# A minibinder against Mobile mystery protein A, round by round

The binder covers a mostly helical surface of Mobile mystery protein A, from Verrucomicrobiota. Arginines and lysines dominate one part of this patch, beside an exposed phenylalanine, while neutral polar side chains line another.

Target sequence: MQYKNIKALKQADATLKPWLALRDSDKPHKGFLRLIRKALNIPVAILAKKLKVSQQNVFNLERAECRQNITLKKLNEIAMAMDCMLIYAIVPQKGTLSSFVDSVAQKKAHHLLKKTEHTMELEGQANKLFKETKGLLKERVKDGSLKNIWNHE

Starting binder, 64 residues with three helices: MSDGERRRKEEEYMELAKMNQEIYENSDSDDEEANRMMDYLTRRLEEIEKYFTMEEANDITDRL

Predicted structure:
Amino acid sequence: MQYKNIKALKQADATLKPWLALRDSDKPHKGFLRLIRKALNIPVAILAKKLKVSQQNVFNLERAECRQNITLKKLNEIAMAMDCMLIYAIVPQKGTLSSFVDSVAQKKAHHLLKKTEHTMELEGQANKLFKETKGLLKERVKDGSLKNIWNHE
Amino acid sequence: MSDGERRRKEEEYMELAKMNQEIYENSDSDDEEANRMMDYLTRRLEEIEKYFTMEEANDITDRL
Repeated sequence: MQYKNIKALKQADATLKPWLALRDSDKPHKGFLRLIRKALNIPVAILAKKLKVSQQNVFNLERAECRQNITLKKLNEIAMAMDCMLIYAIVPQKGTLSSFVDSVAQKKAHHLLKKTEHTMELEGQANKLFKETKGLLKERVKDGSLKNIWNHE
Repeated sequence: MSDGERRRKEEEYMELAKMNQEIYENSDSDDEEANRMMDYLTRRLEEIEKYFTMEEANDITDRL
């Protein structure tokens, strides 16, 4: 049995752990660049001079952040002009990477068992057996290749 | 550039900058019409900026 993919998954979740709480945080409505500029009371003319752009381009750059139409490089350059730095992360939309993989593997295991099931004579016994078999199949799907959970087969 | 041409370019620059700032302050980034207008105004402002130093252009807008 190959455990390499599970180790990488756990390490990724450990790396993302401090970032997960930020997923639900309130973000500034007009963007972080404007938030910081206003908080530090930086005149637009001064920021424009440091960036070698017009004052109107500063407003367009702040708008571009909100439109997600700005490169990470440019966004970081503007942040650095205000003695800040860009940080960013990519996190799962819900839960952890492990919980996502477990959810998909569970759905796939459930689907596979239902395709092979033709008759169930006793619902109580079928429910217990189904849950136990699904749990074992889910673990087998996870222990295989993580690539397999993205296939619909 | 003549003094009259310079004055007309300064007035146009200030007026376009006013419009751009007004749209920026009073609209959200999901307002597609506002975004198109700011993109247009930016292009117009950049064309006029070719006739001024950056300091001159910023001096014009410091009056806003």

All structures and effects on binding here are computed rather than measured. Each round mutates the reference, the best design so far, and is compared with it.

## Helix 1 and the following loop

What does Y24Q do to a binder whose tyrosine rests against target F59, E62 and R63 and hydrogen-bonds to E62?

The mutant is predicted to bind much more weakly. Glutamine still meets target F59 and hydrogen-bonds to R63, but loses E62. It probably cannot replace the ring's broad surface.

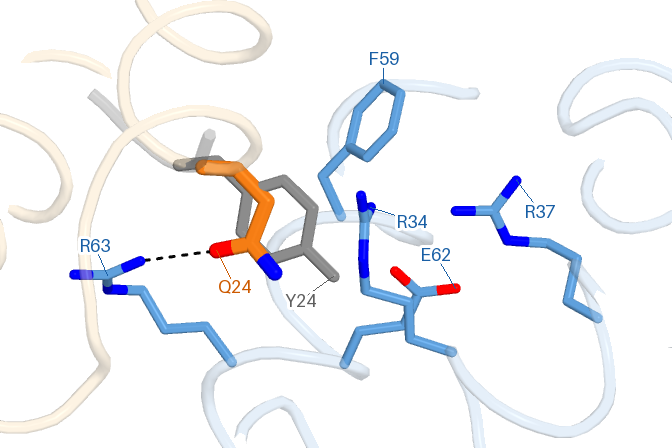
Y24Q near target F59, E62 and R63, with the old side chain gray, the new one orange and target residues blue. Throughout, dashed lines are the polar contacts of just the one model drawn; the description keeps to bonds found in a majority of the models.

How does D28E fare, in a loop where the aspartate hydrogen-bonds to target H29 and has a backbone hydrogen bond with target R63?

It is predicted to bind more tightly and becomes the reference. Glutamate only grazes target H29, but binder Y24 gains packing against target K30 and R34, and binder E25 gains a salt bridge to target K38. The benefit may come from these neighbors settling differently.

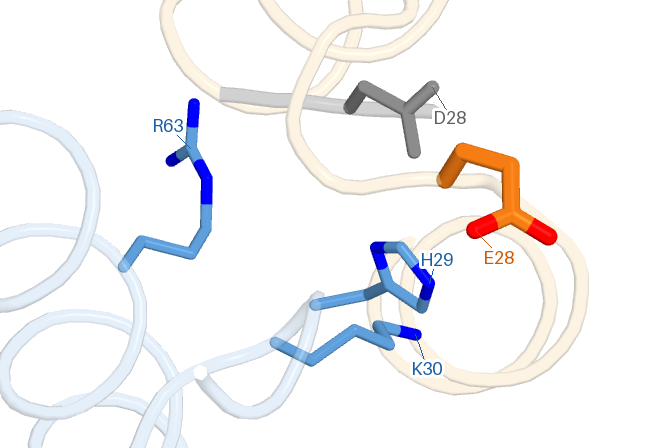
D28E beside target H29, K30 and R63.

What follows from Y24D, now that the ring contacts target K30, R34, F59, E62 and R63?

This is computed to be strongly unfavorable. The binder shifts, and aspartate forms salt bridges with target R34, R37 and K38 while touching F59. Charge pairing here is apparently a poor trade for aromatic packing.

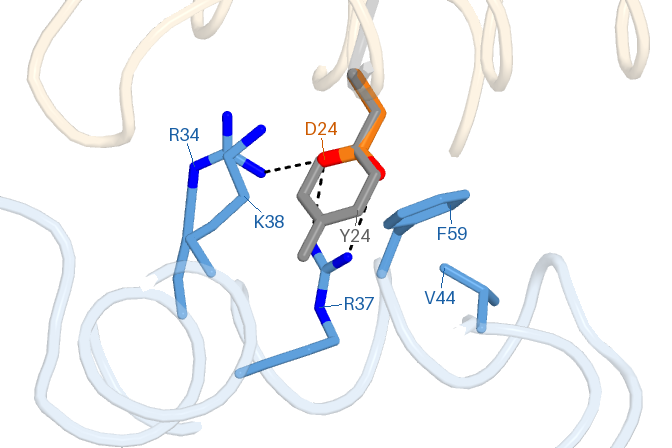
Y24D near target R34, R37, K38 and F59, with the old binder laid onto the new pose.

## Side chains across the three helices

What about Y13F/D62E, where the tyrosine brushes target S54 and Q56 and the aspartate hydrogen-bonds to target Q55?

The pair is predicted to bind more weakly. Phenylalanine makes no lasting contact, and glutamate only skims target A45 and Q55. The lost hydrogen bond is a plausible cause, though neither mutation is tested alone.

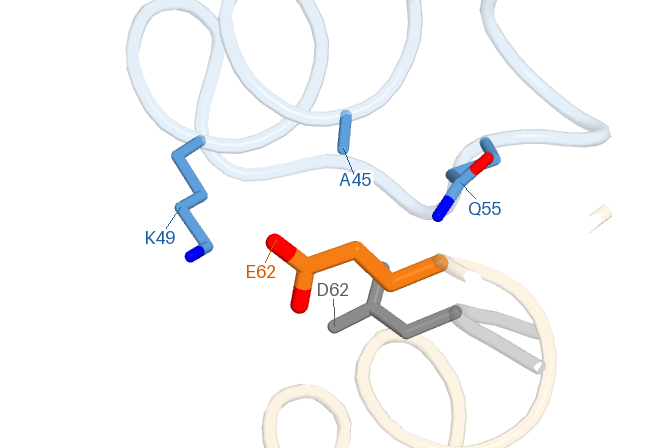
D62E with target A45, K49 and Q55.

Binder D39 forms salt bridges with target R63 and R67. What is the effect of D39Q?

It is computed to be unfavorable. Glutamine scarcely reaches target R67, probably because a neutral amide lacks the acid's attraction to arginine.

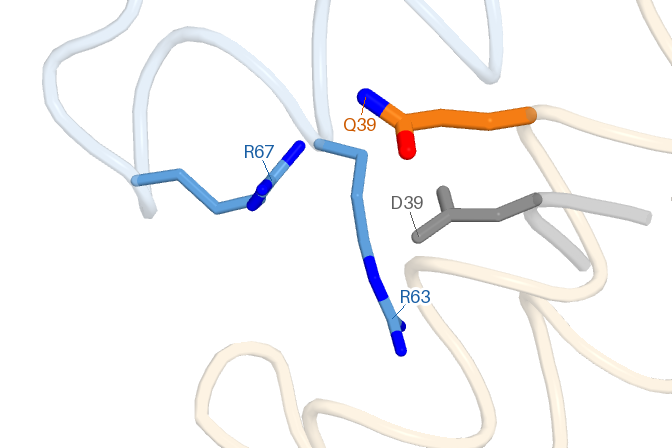
D39Q facing target R63 and R67.

And E49Q, at a glutamate that hydrogen-bonds to target S54?

This design is predicted to bind far more weakly. Glutamine keeps only a faint contact with that serine. The carboxylate may be the better hydrogen-bond acceptor, or its charge may suit this basic target.

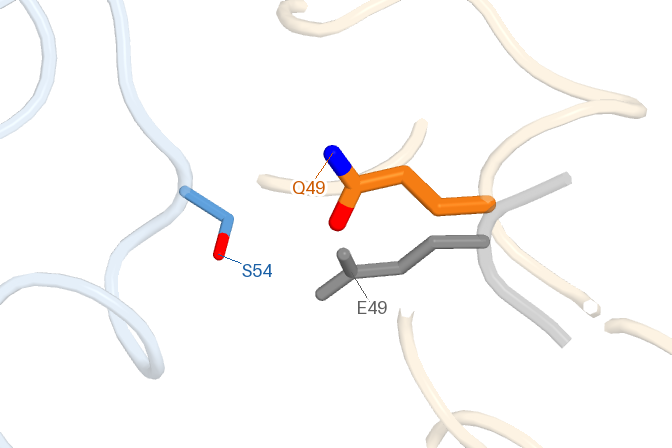
E49Q next to target S54.

How does E25D/D39E play out, when binder E25 pairs with target R34 and K38, and binder D39 with target R63 and R67?

The combination is computed to be highly unfavorable. The shortened residue 25 has no steady partner, and the lengthened residue 39 bridges only to target R67. Both charges are preserved, so reach seems to matter, although the two effects cannot be separated.

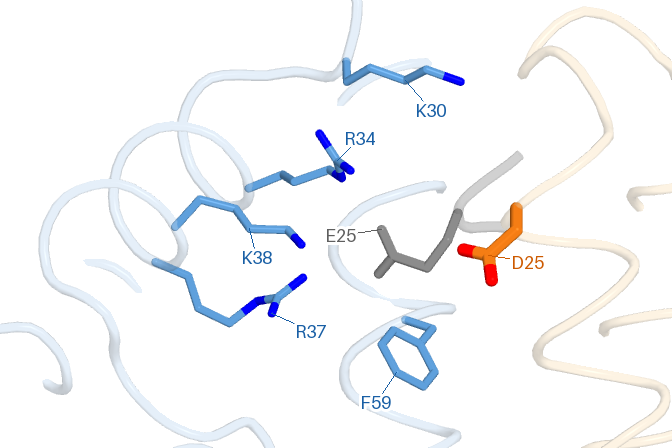
E25D with target K30, R34, R37 and K38.

What comes of Y24L/E25Q, replacing both the ring that spans target K30, R34, F59, E62 and R63 and the acid paired with target R34 and K38?

The binder is predicted to bind much more weakly. Leucine retains only target F59 and R63, and glutamine finds no stable contact. Lost packing and lost salt bridges could both contribute.

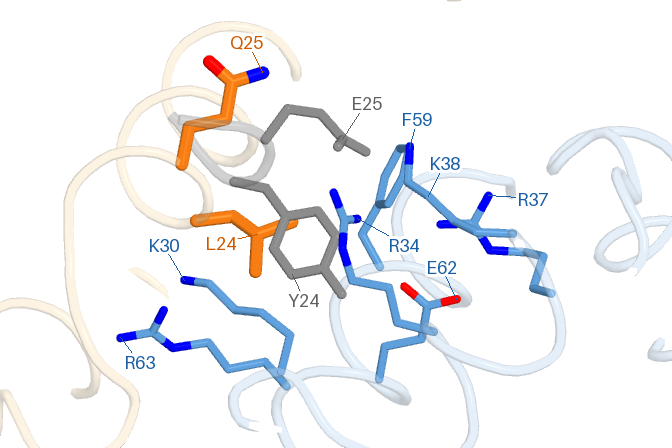
Y24L/E25Q among target R34, K38, F59, E62 and R63.

What if Y24L alone replaces that same ring?

It too is computed to be strongly unfavorable. No reliable bound arrangement emerges, so there are no new contacts to interpret. Taken with the glutamine and aspartate variants, this suggests that the site needs tyrosine's large ring, its hydroxyl or both.

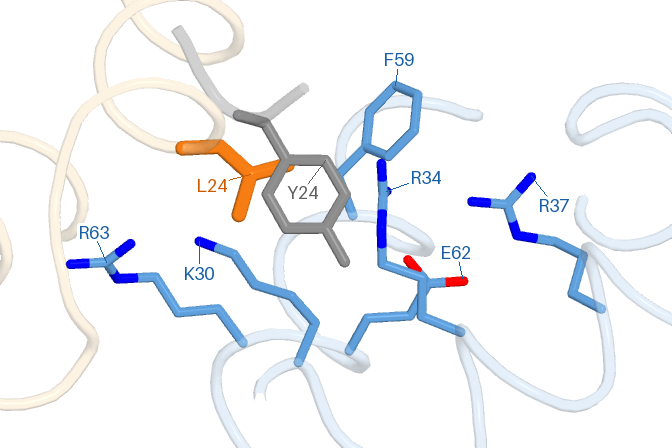
Y24L with target K30, R34, F59, E62 and R63.

## Helices 2 and 3

Where does D39S/D62N lead, given the first aspartate's salt bridges to target R63 and R67 and the second's hydrogen bond to target Q55?

The double mutant is predicted to bind more weakly. Asparagine preserves the bond to target Q55, while serine has no steady contact, making position 39 the likelier source of the loss.

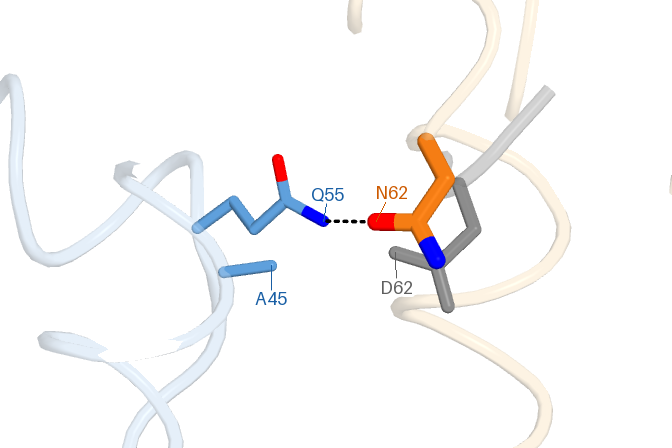
D62N beside target A45 and Q55.

Binder A57 has no regular contact with the target. What does A57V bring?

The mutation is computed to be unfavorable. Valine just brushes target S54, and binder Y24 loses its packing against target K30 and R34. The branched side chain may disturb the helix or its seating, but the local contacts offer little explanation.

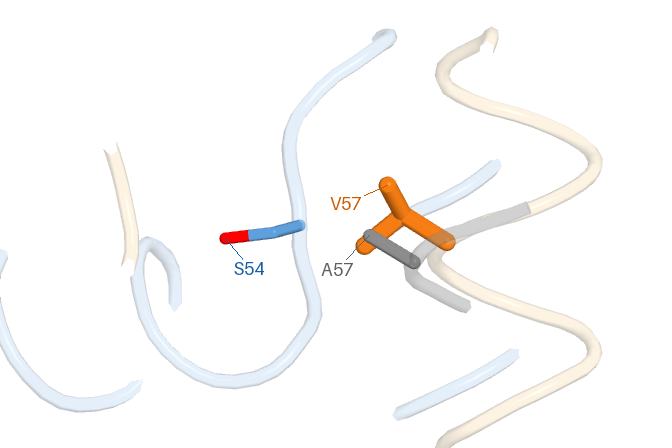
A57V near target S54.

How does D39N compare with the aspartate that pairs with target R63 and R67?

It is predicted to bind far more weakly. Asparagine holds neither arginine, and binder Y24 again slips from target K30 and R34. Since the amide is nearly the same size as the acid, the missing charge is the likely cause.

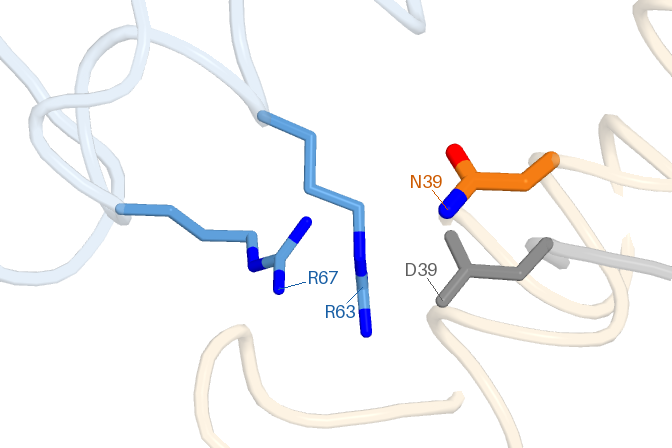
D39N opposite target R63 and R67.

What happens with D39S alone, at the aspartate bridging those same arginines?

This is computed to be very unfavorable. Serine makes no lasting contact, again pointing to a need for charge. The milder loss with D39S/D62N hints that D62N compensates somewhat in that background.

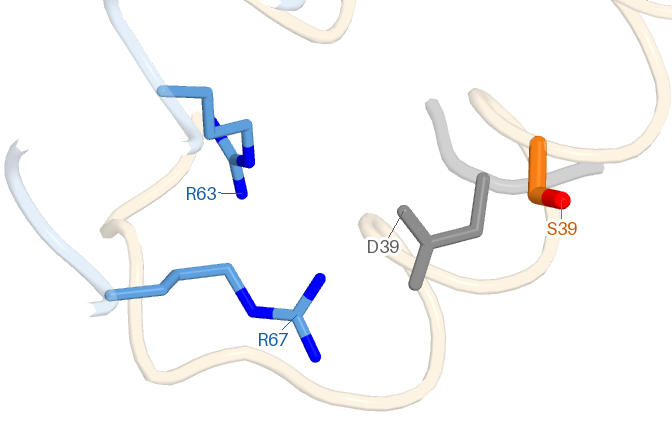
D39S with target R63 and R67.

What does M54I change, where methionine lies against target V53 and S54?

The mutant is predicted to bind more tightly, so M54I joins D28E in the reference. Isoleucine sits against target K52 and V53. A compact, less flexible hydrophobic side chain may fit this target loop better.

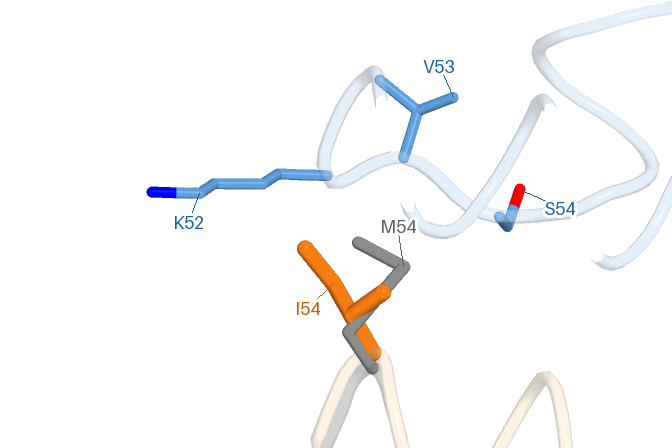
M54I alongside target K52, V53 and S54.

## The binder's loop and helix 2

Binder S29 hydrogen-bonds to the backbone of target H29 and touches target C66, while binder T42 packs against and hydrogen-bonds to target N60. How does S29P/T42A fare?

The pair is computed to be favorable, and both mutations enter the reference. Proline nestles against target H29, K30 and C66. Alanine hardly reaches target N60, which gains a hydrogen bond from binder N20. Proline may stiffen the loop as well as add packing, but neither mutation can be credited alone.

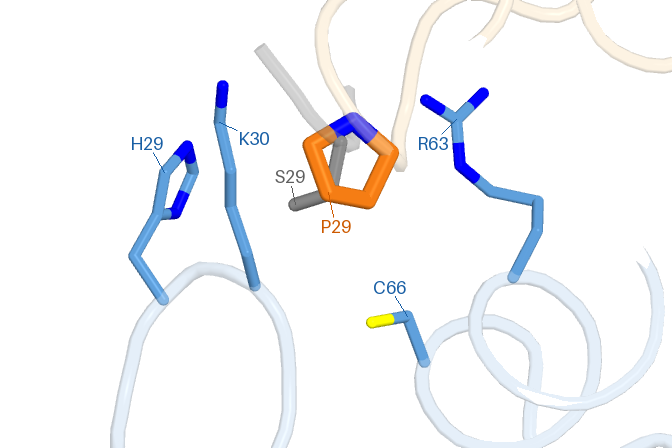
S29P with target H29, K30 and C66.

What results from P29D/M38T, replacing that proline against target H29, K30 and C66 and a methionine lying on target N60 and R63?

This design is predicted to bind more weakly. Aspartate keeps target H29 and K30 but loses C66, and threonine has only a backbone hydrogen bond with target R63. Reduced packing at either site may outweigh the salt bridges that binder E25 gains with target R37 and K38.

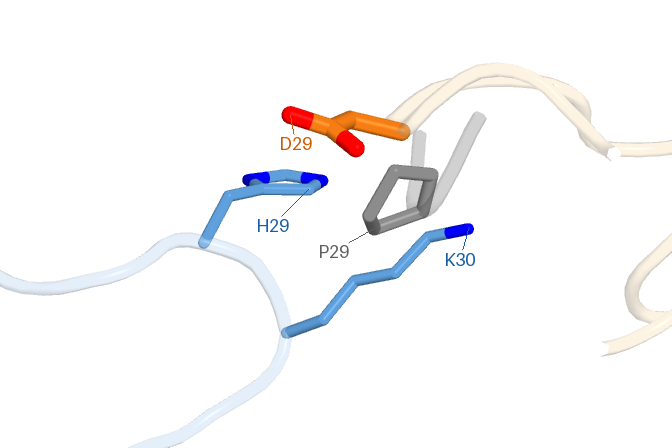
P29D near target H29 and K30, with the old binder laid onto the new pose.

What about M38L, at the same methionine covering target N60 and R63?

Predicted binding is about the same, and the reference stays. Leucine loses target N60 but still rests on R63, which also regains a salt bridge from binder D39. Either hydrophobic side chain appears able to cover this arginine.

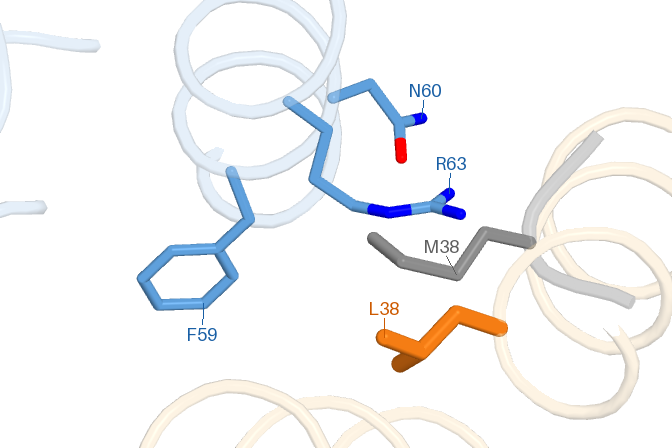
M38L beside target F59, N60 and R63.

How does the binder respond to L45S, where leucine leans on target Q56?

The mutation is computed to be roughly neutral and is not carried forward. Serine hydrogen-bonds to the same glutamine, perhaps making up for the lost packing. Binder E49 also loses its bond to target S54, suggesting that this bond alone does not explain the E49Q result.

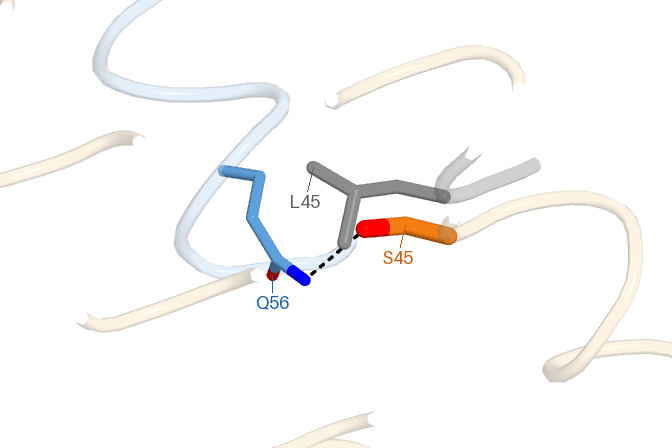
L45S next to target Q56.

## The whole interface

The best design combines D28E/S29P/T42A/M54I and is predicted to bind much more tightly than the starting binder, with a confidently modelled interface.

Final sequence: MSDGERRRKEEEYMELAKMNQEIYENSEPDDEEANRMMDYLARRLEEIEKYFTIEEANDITDRL

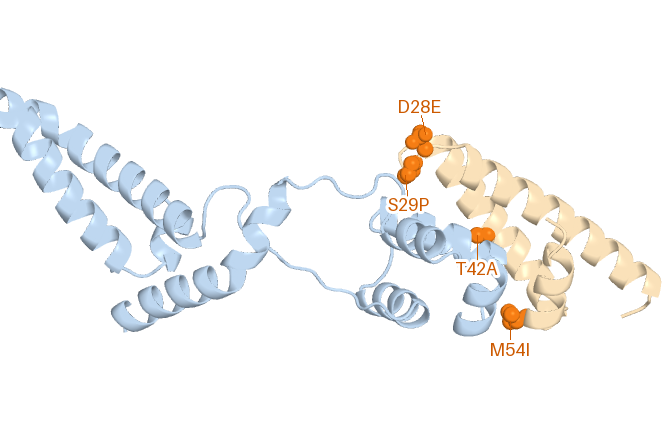
The final complex, with the target pale blue, the binder pale orange and side chains that differ from the start as orange spheres.

The predictions favor a tyrosine at binder position 24, spread across target F59, E62 and R63, supported by well-placed acids: binder E25 toward target R34, binder D39 toward target R67, and binder E49 near target S54. They also favor glutamate at binder position 28, isoleucine at 54 against target V53, and proline at 29 together with alanine at 42.

Elsewhere on the binder, position 38 accepts methionine or leucine, 45 accepts leucine or serine, and 62 seems best kept able to hydrogen-bond to target Q55. The predictions argue against replacing binder Y24, neutralizing D39 or E49, swapping the acid lengths at 25 and 39 together, or enlarging A57 to valine. Although this target surface is basic, an acid appears to help only where it fits without displacing useful packing.